The target is ribosome-binding factor A from Opitutus terrae.

Target sequence: MSNRTLRVNELIQRELSEILRKRYQSEATAITITELRVAPDLRDARVFVSIVGSAEEQDEKLRWLRAHAGELRYEVGRRIVLKYLPKFEYVLDHSPEKSARILQVLDEIDRQTPPRPEAEND

Starting minibinder sequence: SLEAIYAAIEFTIDQLNRAKSKAEMRILVRILKALIEELERSADPGNERAQMVLFNAGDNVDSAERELQ

The predicted pose of the binder on its target:
Amino acid sequence: MSNRTLRVNELIQRELSEILRKRYQSEATAITITELRVAPDLRDARVFVSIVGSAEEQDEKLRWLRAHAGELRYEVGRRIVLKYLPKFEYVLDHSPEKSARILQVLDEIDRQTPPRPEAEND
Amino acid sequence: SLEAIYAAIEFTIDQLNRAKSKAEMRILVRILKALIEELERSADPGNERAQMVLFNAGDNVDSAERELQ
Repeated sequence: MSNRTLRVNELIQRELSEILRKRYQSEATAITITELRVAPDLRDARVFVSIVGSAEEQDEKLRWLRAHAGELRYEVGRRIVLKYLPKFEYVLDHSPEKSARILQVLDEIDRQTPPRPEAEND
Repeated sequence: SLEAIYAAIEFTIDQLNRAKSKAEMRILVRILKALIEELERSADPGNERAQMVLFNAGDNVDSAERELQ
């Protein structure tokens, strides 16, 4: 894998993660991108995701990702300049150690979320 | 109306991603393509929401056609 391909993987993963967190908070709260691999032909990217929830919730969110894959790709394309913007193919990451680490990080984030001292009607 | 077309596209994409047979997928792809054409006729080229919906719908068609081929 070339250095250019590795940089593209990281760039797309970062932007896609940010889009999910900023624009799709309610749909993507329990979704974490664990890895992104652009195919050698640069036409496709396999997007590995970990989803916290029941099997039904995981299936629902994976279906949502697939139904909106073009929209998410469109948003990535507006943020970065690439010669090739790959199609996103979402797959569930079943790795137990990756899932356990992600749950631990989510738990830590929840514990570190400060109270909302400025939750005002304005 | 554009809102009706958007809703029909969204519903068709949802059904396409739930389809359990290639025969069902083929029917839904034909419907989605017809809806794409209708949106293209109905919306101004500068309508950003319409352009995003068209892009997403086209991506879903491409994905389904890859699986069917």

All structures and outcomes here are computed predictions, and none rests on a binding measurement.

What happens when the starting binder takes E3Q, D14E, N17W and S63F together? The modelled interface improves greatly, and this candidate becomes the current lead. On the binder's first helix, Asn17 rests only against the target's Ala67, whereas tryptophan spreads over Arg63, Arg66 and Ala67. A broad ring can cover both an alanine and the hydrocarbon stems of arginines, which makes it a likely contributor. Positions 3 and 14 make no lasting contact.

On the third helix, Phe63 lies against the target's Lys87, giving up serine's hydrogen bond to it. The binder's Asp62 gains a salt bridge to that lysine, while its Asp59 loses its bridge and hydrogen bond there, along with a hydrogen bond to the backbone of the target's Gly70. With so much changing, no single mutation can be credited.

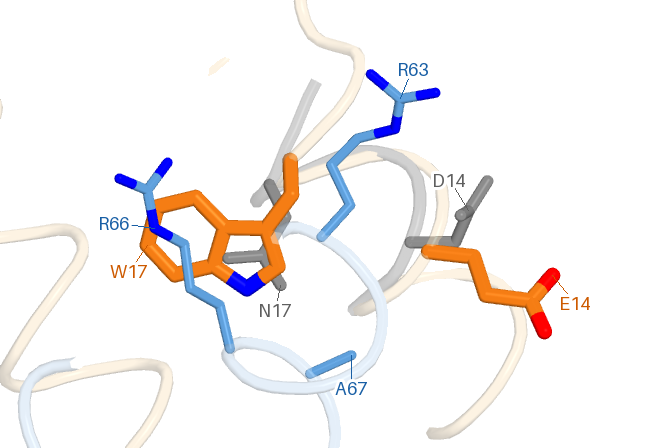
N17W and D14E are shown with the target's Arg63, Arg66 and Ala67, with old side chains in gray, new ones in orange and target residues in blue. Dashes in these pictures mark polar contacts in a single prediction; the text counts only contacts that most of the models share.

How do M52F and N56D fare on the third helix? They score far below the current lead, and the binder can no longer be placed with confidence. In the lead, Met52 lies against the target's Glu71 and Tyr74, and Asn56 hydrogen-bonds to the target's backbone at Ala67, Gly70 and Glu71. Aspartate lacks asparagine's hydrogen-bond donor and would bring a negative charge near Glu71. That is a plausible cause, though the stiffer phenylalanine may also fit poorly.

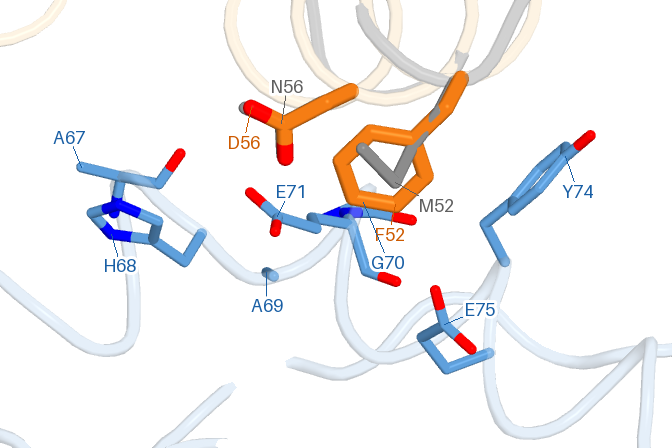
N56D and M52F are overlaid on the lead's pose near the target's Ala67, Gly70, Glu71 and Tyr74.

And F55H with D59E? The predicted loss is large, and no reliable pose emerges. The binder's Phe55 covers the target's Gly70, Arg73 and Tyr74, while Asp59, a turn further along, sits against Gly70 and Lys87 and forms a salt bridge with Arg73. Glycine has no side chain, so it leaves a flat surface for a ring to lie on. The more polar histidine may cover it less well, and glutamate may carry the charge too far out.

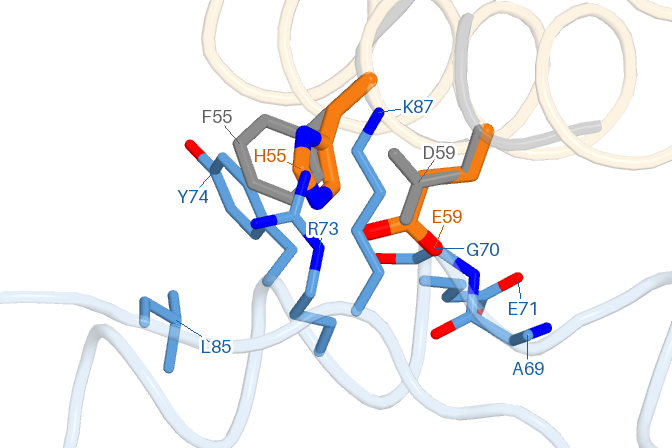
D59E and F55H are superimposed on the lead's pose beside the target's Gly70, Arg73, Tyr74 and Lys87.

What do R18E, Q51K, F55W and D59S do as a group? The modelled interface deteriorates sharply, leaving the binder's position uncertain. The binder's Arg18 sits near the target's Arg63, so reversing its charge looks attractive on paper, and Gln51 only grazes the target's Tyr74. But serine at 59 cannot form the salt bridge to Arg73, and tryptophan may be too bulky for Phe55's place. Any benefit at position 18 is hidden in the combined result.

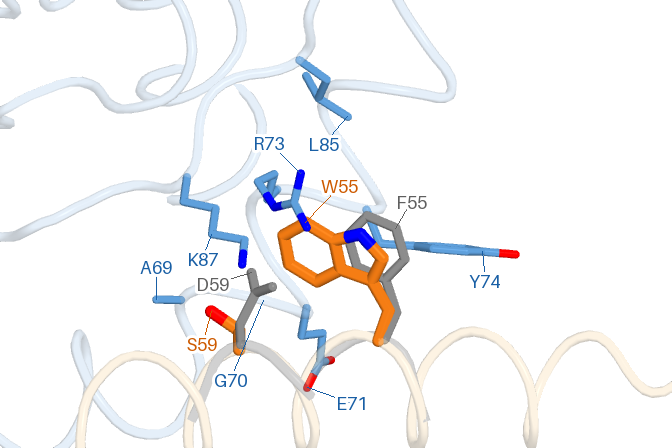
F55W and D59S appear on the lead's pose with the target's Gly70, Arg73, Tyr74 and Lys87.

Where do R18M, E48Y, D59H and D62Q leave the design? Far below the current lead, with no dependable placement. Methionine would remove the like-charge pairing at position 18, but the other mutations each take an acid out of a salt bridge. In the lead, the binder's Glu48 pairs with the target's Arg78, Asp59 with Arg73 and Asp62 with Lys87. Stripping negative charge from opposite such a basic surface probably accounts for the loss.

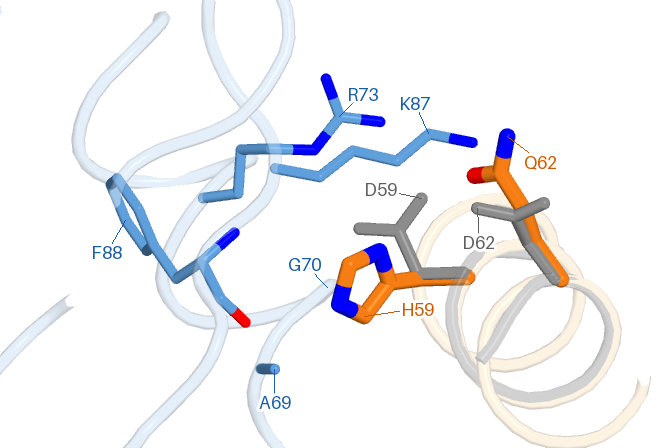
D59H and D62Q are laid onto the lead's pose near the target's Gly70, Arg73 and Lys87.

What is the effect of one added hydroxyl, in F63Y? It is a predicted loss. The binder's tyrosine still lies against the target's Lys87, and it adds contact with Ala69 and a hydrogen bond to the backbone of Phe88. These contacts do not explain the result, and they show that touching more of the target need not make a better design.

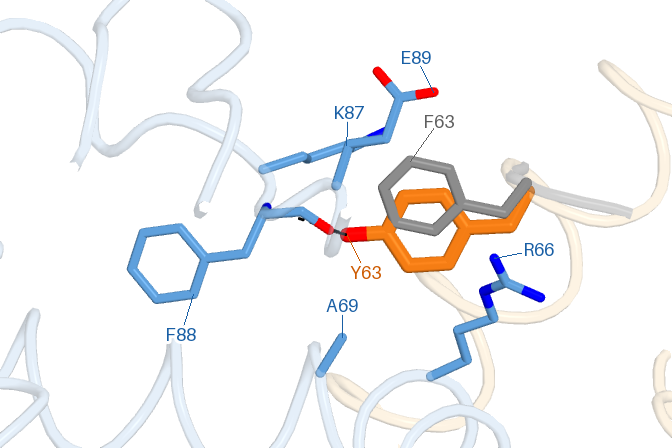
F63Y is shown with the target's Ala69, Lys87 and Phe88.

How does F55V compare? This candidate scores below the current lead. Valine on the binder still meets the target's Gly70 and Tyr74 but no longer reaches Arg73. A like-charge approach between the binder's Arg66 and the target's Lys87 disappears too, without making up the difference. Since this mutation comes alone, it shows that phenylalanine is preferred to valine here, probably because the ring spans more of the patch and can lie along the arginine.

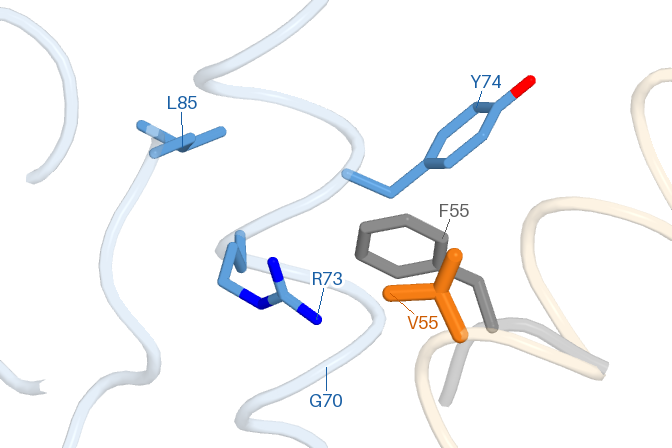
F55V is shown beside the target's Gly70, Arg73, Tyr74 and Leu85.

What follows from Q3E and F63S, which restore two starting residues? The modelled interface improves, and this candidate is the new current lead. Position 3 still stays clear of the target, but Ser63 again hydrogen-bonds to the target's Lys87. The binder's Asp59 recovers its salt bridge and hydrogen bond to that lysine, as well as its hydrogen bond to the backbone of Gly70. The small serine seems to leave room for this polar network.

The lead now differs from the start only by D14E and N17W, so that pair is enough for a large predicted gain. Of the two, only Trp17 steadily touches the target, making it the likelier source.

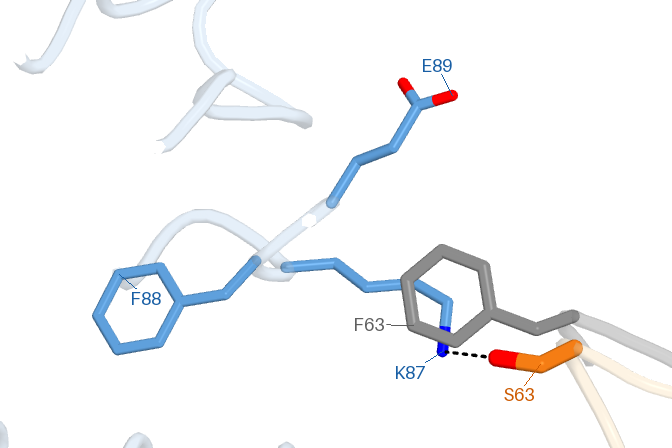
F63S is shown with the target's Lys87, Phe88 and Glu89.

What about D59T combined with R66E? The result is a large predicted loss, with no trustworthy model of the complex. Threonine cannot reproduce the salt bridges from the binder's Asp59 to the target's Arg73 and Lys87. The binder's Arg66 lies along Lys87 and pairs with Asp44, on a target strand, so glutamate there would set acid against acid. Either change could be enough.

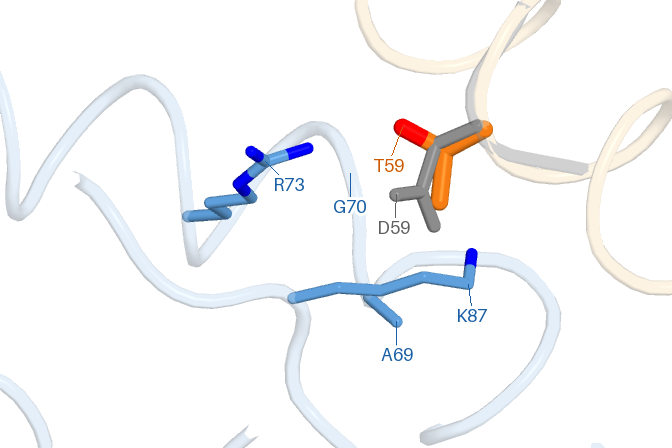
D59T is overlaid on the lead's pose with the target's Ala69, Gly70, Arg73 and Lys87.

How does the design respond to Q51K, N60G, D62A and R66Y? It falls far below the current lead, and its docking becomes uncertain. Gln51 has little contact to lose, but the binder's Asn60 rests on the target's Ala67 and hydrogen-bonds to its backbone. Glycine removes that side chain and tends to weaken helices. Alanine at 62 and tyrosine at 66 also give up the charges that pair with the target's Lys87 and Asp44, so the blame cannot be narrowed down.

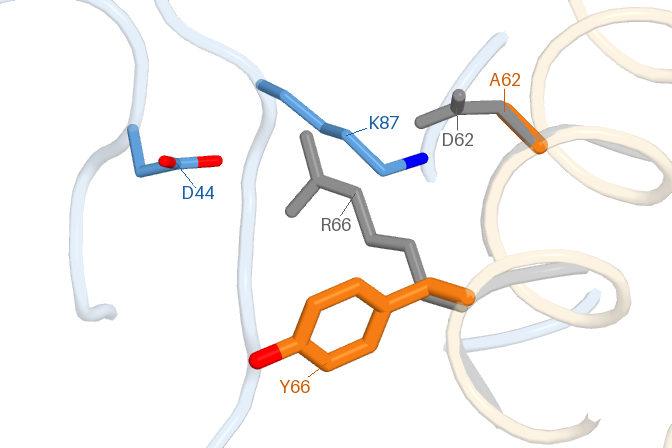
R66Y and D62A are superimposed on the lead's pose beside the target's Asp44 and Lys87.

What comes of the conservative pair M52L and F55Y? The modelled interface deteriorates. Leucine meets the target's Glu71 and Tyr74, as methionine does. Tyrosine keeps contact with Gly70 and Tyr74 but hydrogen-bonds to Arg73 instead of lying against it, and the binder's Asp59 loses its salt bridge to that arginine. The hydroxyl may be drawing Arg73 away from a better partner, though a cost from leucine cannot be excluded.

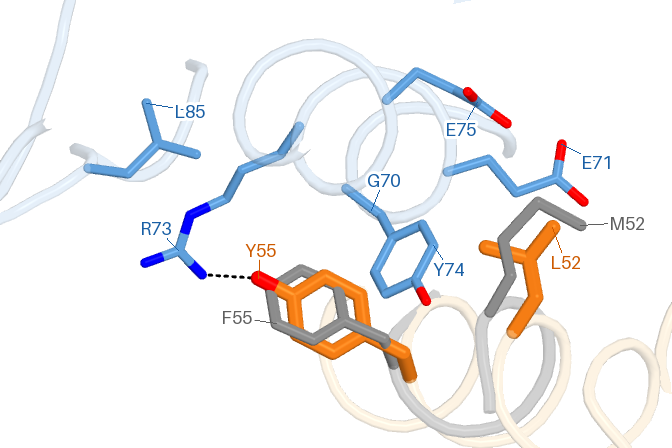
F55Y and M52L are shown with the target's Gly70, Glu71, Arg73 and Tyr74.

And if the mutations are W17F, Q51I, F55M and S63A? This candidate scores far below the current lead and finds no convincing pose. Phenylalanine offers less surface than Trp17 to the target's Arg63, Arg66 and Ala67, methionine replaces the flat ring over Gly70, and alanine cannot make serine's hydrogen bond to Lys87. All the new side chains are hydrophobic, which suggests that greasiness is no substitute for the particular shapes and bonds they replace.

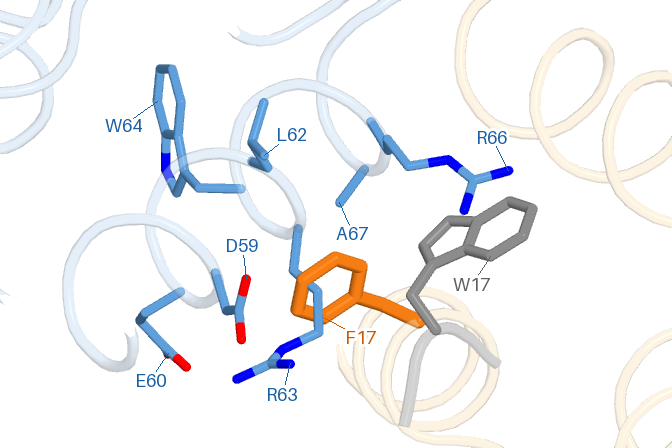
W17F appears on the lead's pose near the target's Arg63, Trp64, Arg66 and Ala67.

What happens with W17Q, K22E, F55Y and R66E? The predicted loss is large, and where the binder sits is left in doubt. Lys22, on the binder's second helix, has no lasting target contact. Glutamine at 17 gives up the ring over the target's Arg63, Arg66 and Ala67, and glutamate at 66 would face the target's Asp44. F55Y and R66E have both appeared in earlier losses, but never alone, so their individual costs remain unknown.

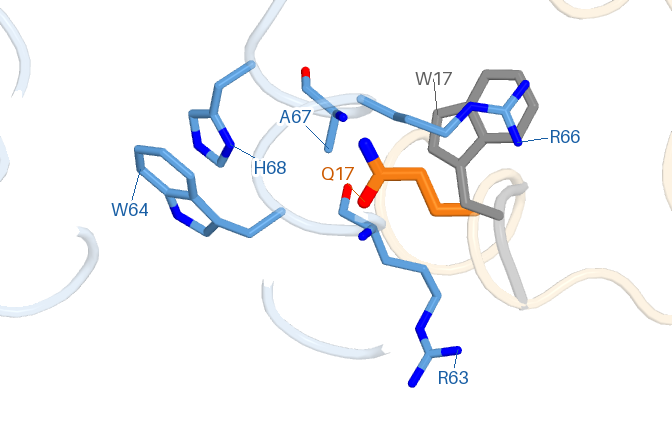
W17Q is laid onto the lead's pose with the target's Arg63, Arg66 and Ala67.

What does N60Y do by itself? The modelled interface deteriorates severely, and the pose can no longer be trusted. Here the cause is a single position. The binder's Asn60 sits close against the target's Ala67 and bonds to its backbone, and a tyrosine ring probably neither fits that space nor reproduces the bond.

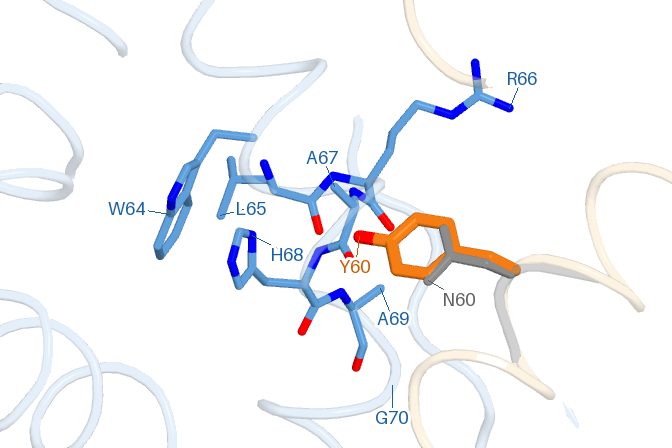
N60Y is overlaid on the lead's pose beside the target's Arg66, Ala67, His68 and Gly70.

How do D59E and S63L perform together? They score far below the current lead. The binder's Glu59 keeps the salt bridge to the target's Arg73, but loses the bridge to Lys87 and the hydrogen bonds to Lys87 and Gly70. Leu63 gives up serine's bond to Lys87 and merely brushes the target's Arg66 and Ala69. The binder's Arg66 also leaves Lys87, and its Glu67 loses a salt bridge to the target's Arg66. Longer side chains appear to disturb this whole polar cluster, though their effects cannot be separated.

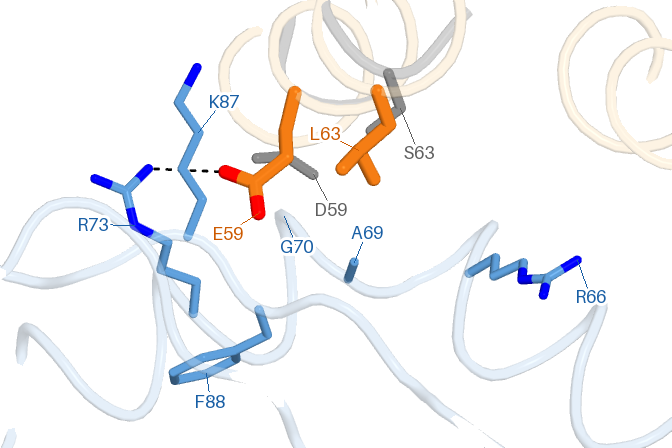
D59E and S63L are shown with the target's Arg66, Ala69, Gly70, Arg73 and Lys87.

What does lengthening an acid do in D62E? It brings a predicted gain, and the mutation is kept. The binder's Asp62 forms a salt bridge with the target's Lys87, whereas glutamate lies against that lysine without a steady bridge. The contacts do not readily explain the improvement. Glutamate's greater preference for helices may help, as may its extra methylene beside the lysine.

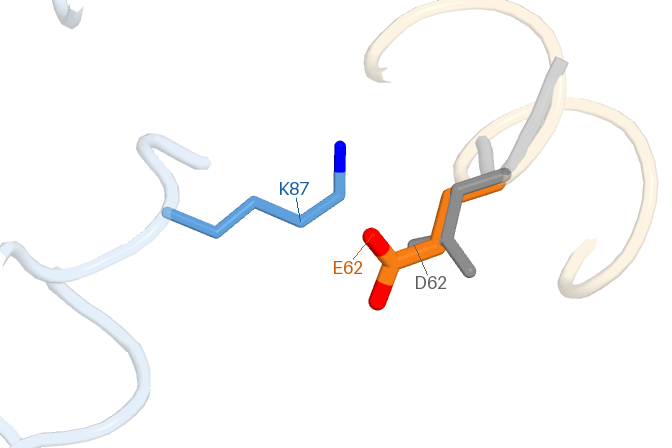
D62E is shown beside the target's Lys87.

This candidate is the best overall. It carries D14E, N17W and D62E, scores far above the starting design and has a confidently predicted interface.

Final sequence: SLEAIYAAIEFTIEQLWRAKSKAEMRILVRILKALIEELERSADPGNERAQMVLFNAGDNVESAERELQ

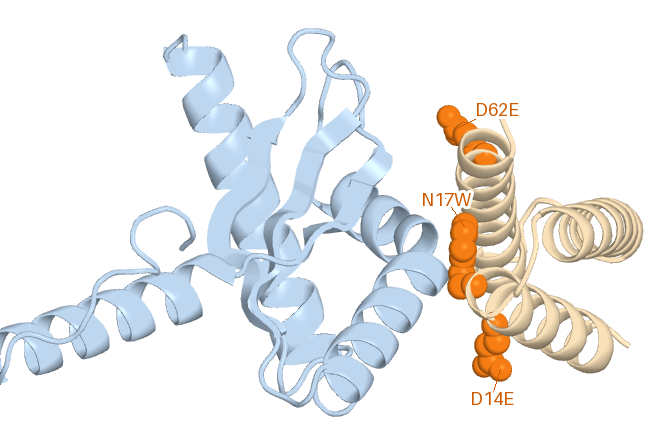
The whole final complex is shown with the target in pale blue, the binder in pale orange and the side chains that differ from the start as orange spheres.

What, then, does this target want from a binder? The predictions favor broad rings at two places: tryptophan at binder position 17, over the target's Arg63, Arg66 and Ala67, and phenylalanine at 55, over Gly70, Arg73 and Tyr74, with Met52 alongside. They favor compact amides at 56 and 60, which bond to the target's helical backbone around Ala67. Facing the target's Arg73 and Lys87, they favor aspartate at 59, a small hydrogen-bonding serine at 63 and glutamate at 62, with the binder's Arg66 paired to the target's Asp44.

They disfavor shrinking Phe55 to valine and placing tyrosine at 60 or 63. Every candidate that replaces Asp59 or reverses the charge of the binder's Arg66 also does much worse, although those changes always come with others. The safest course in these models is to cover the target's exposed helical surface with aromatic side chains and leave the neighboring polar network uncrowded.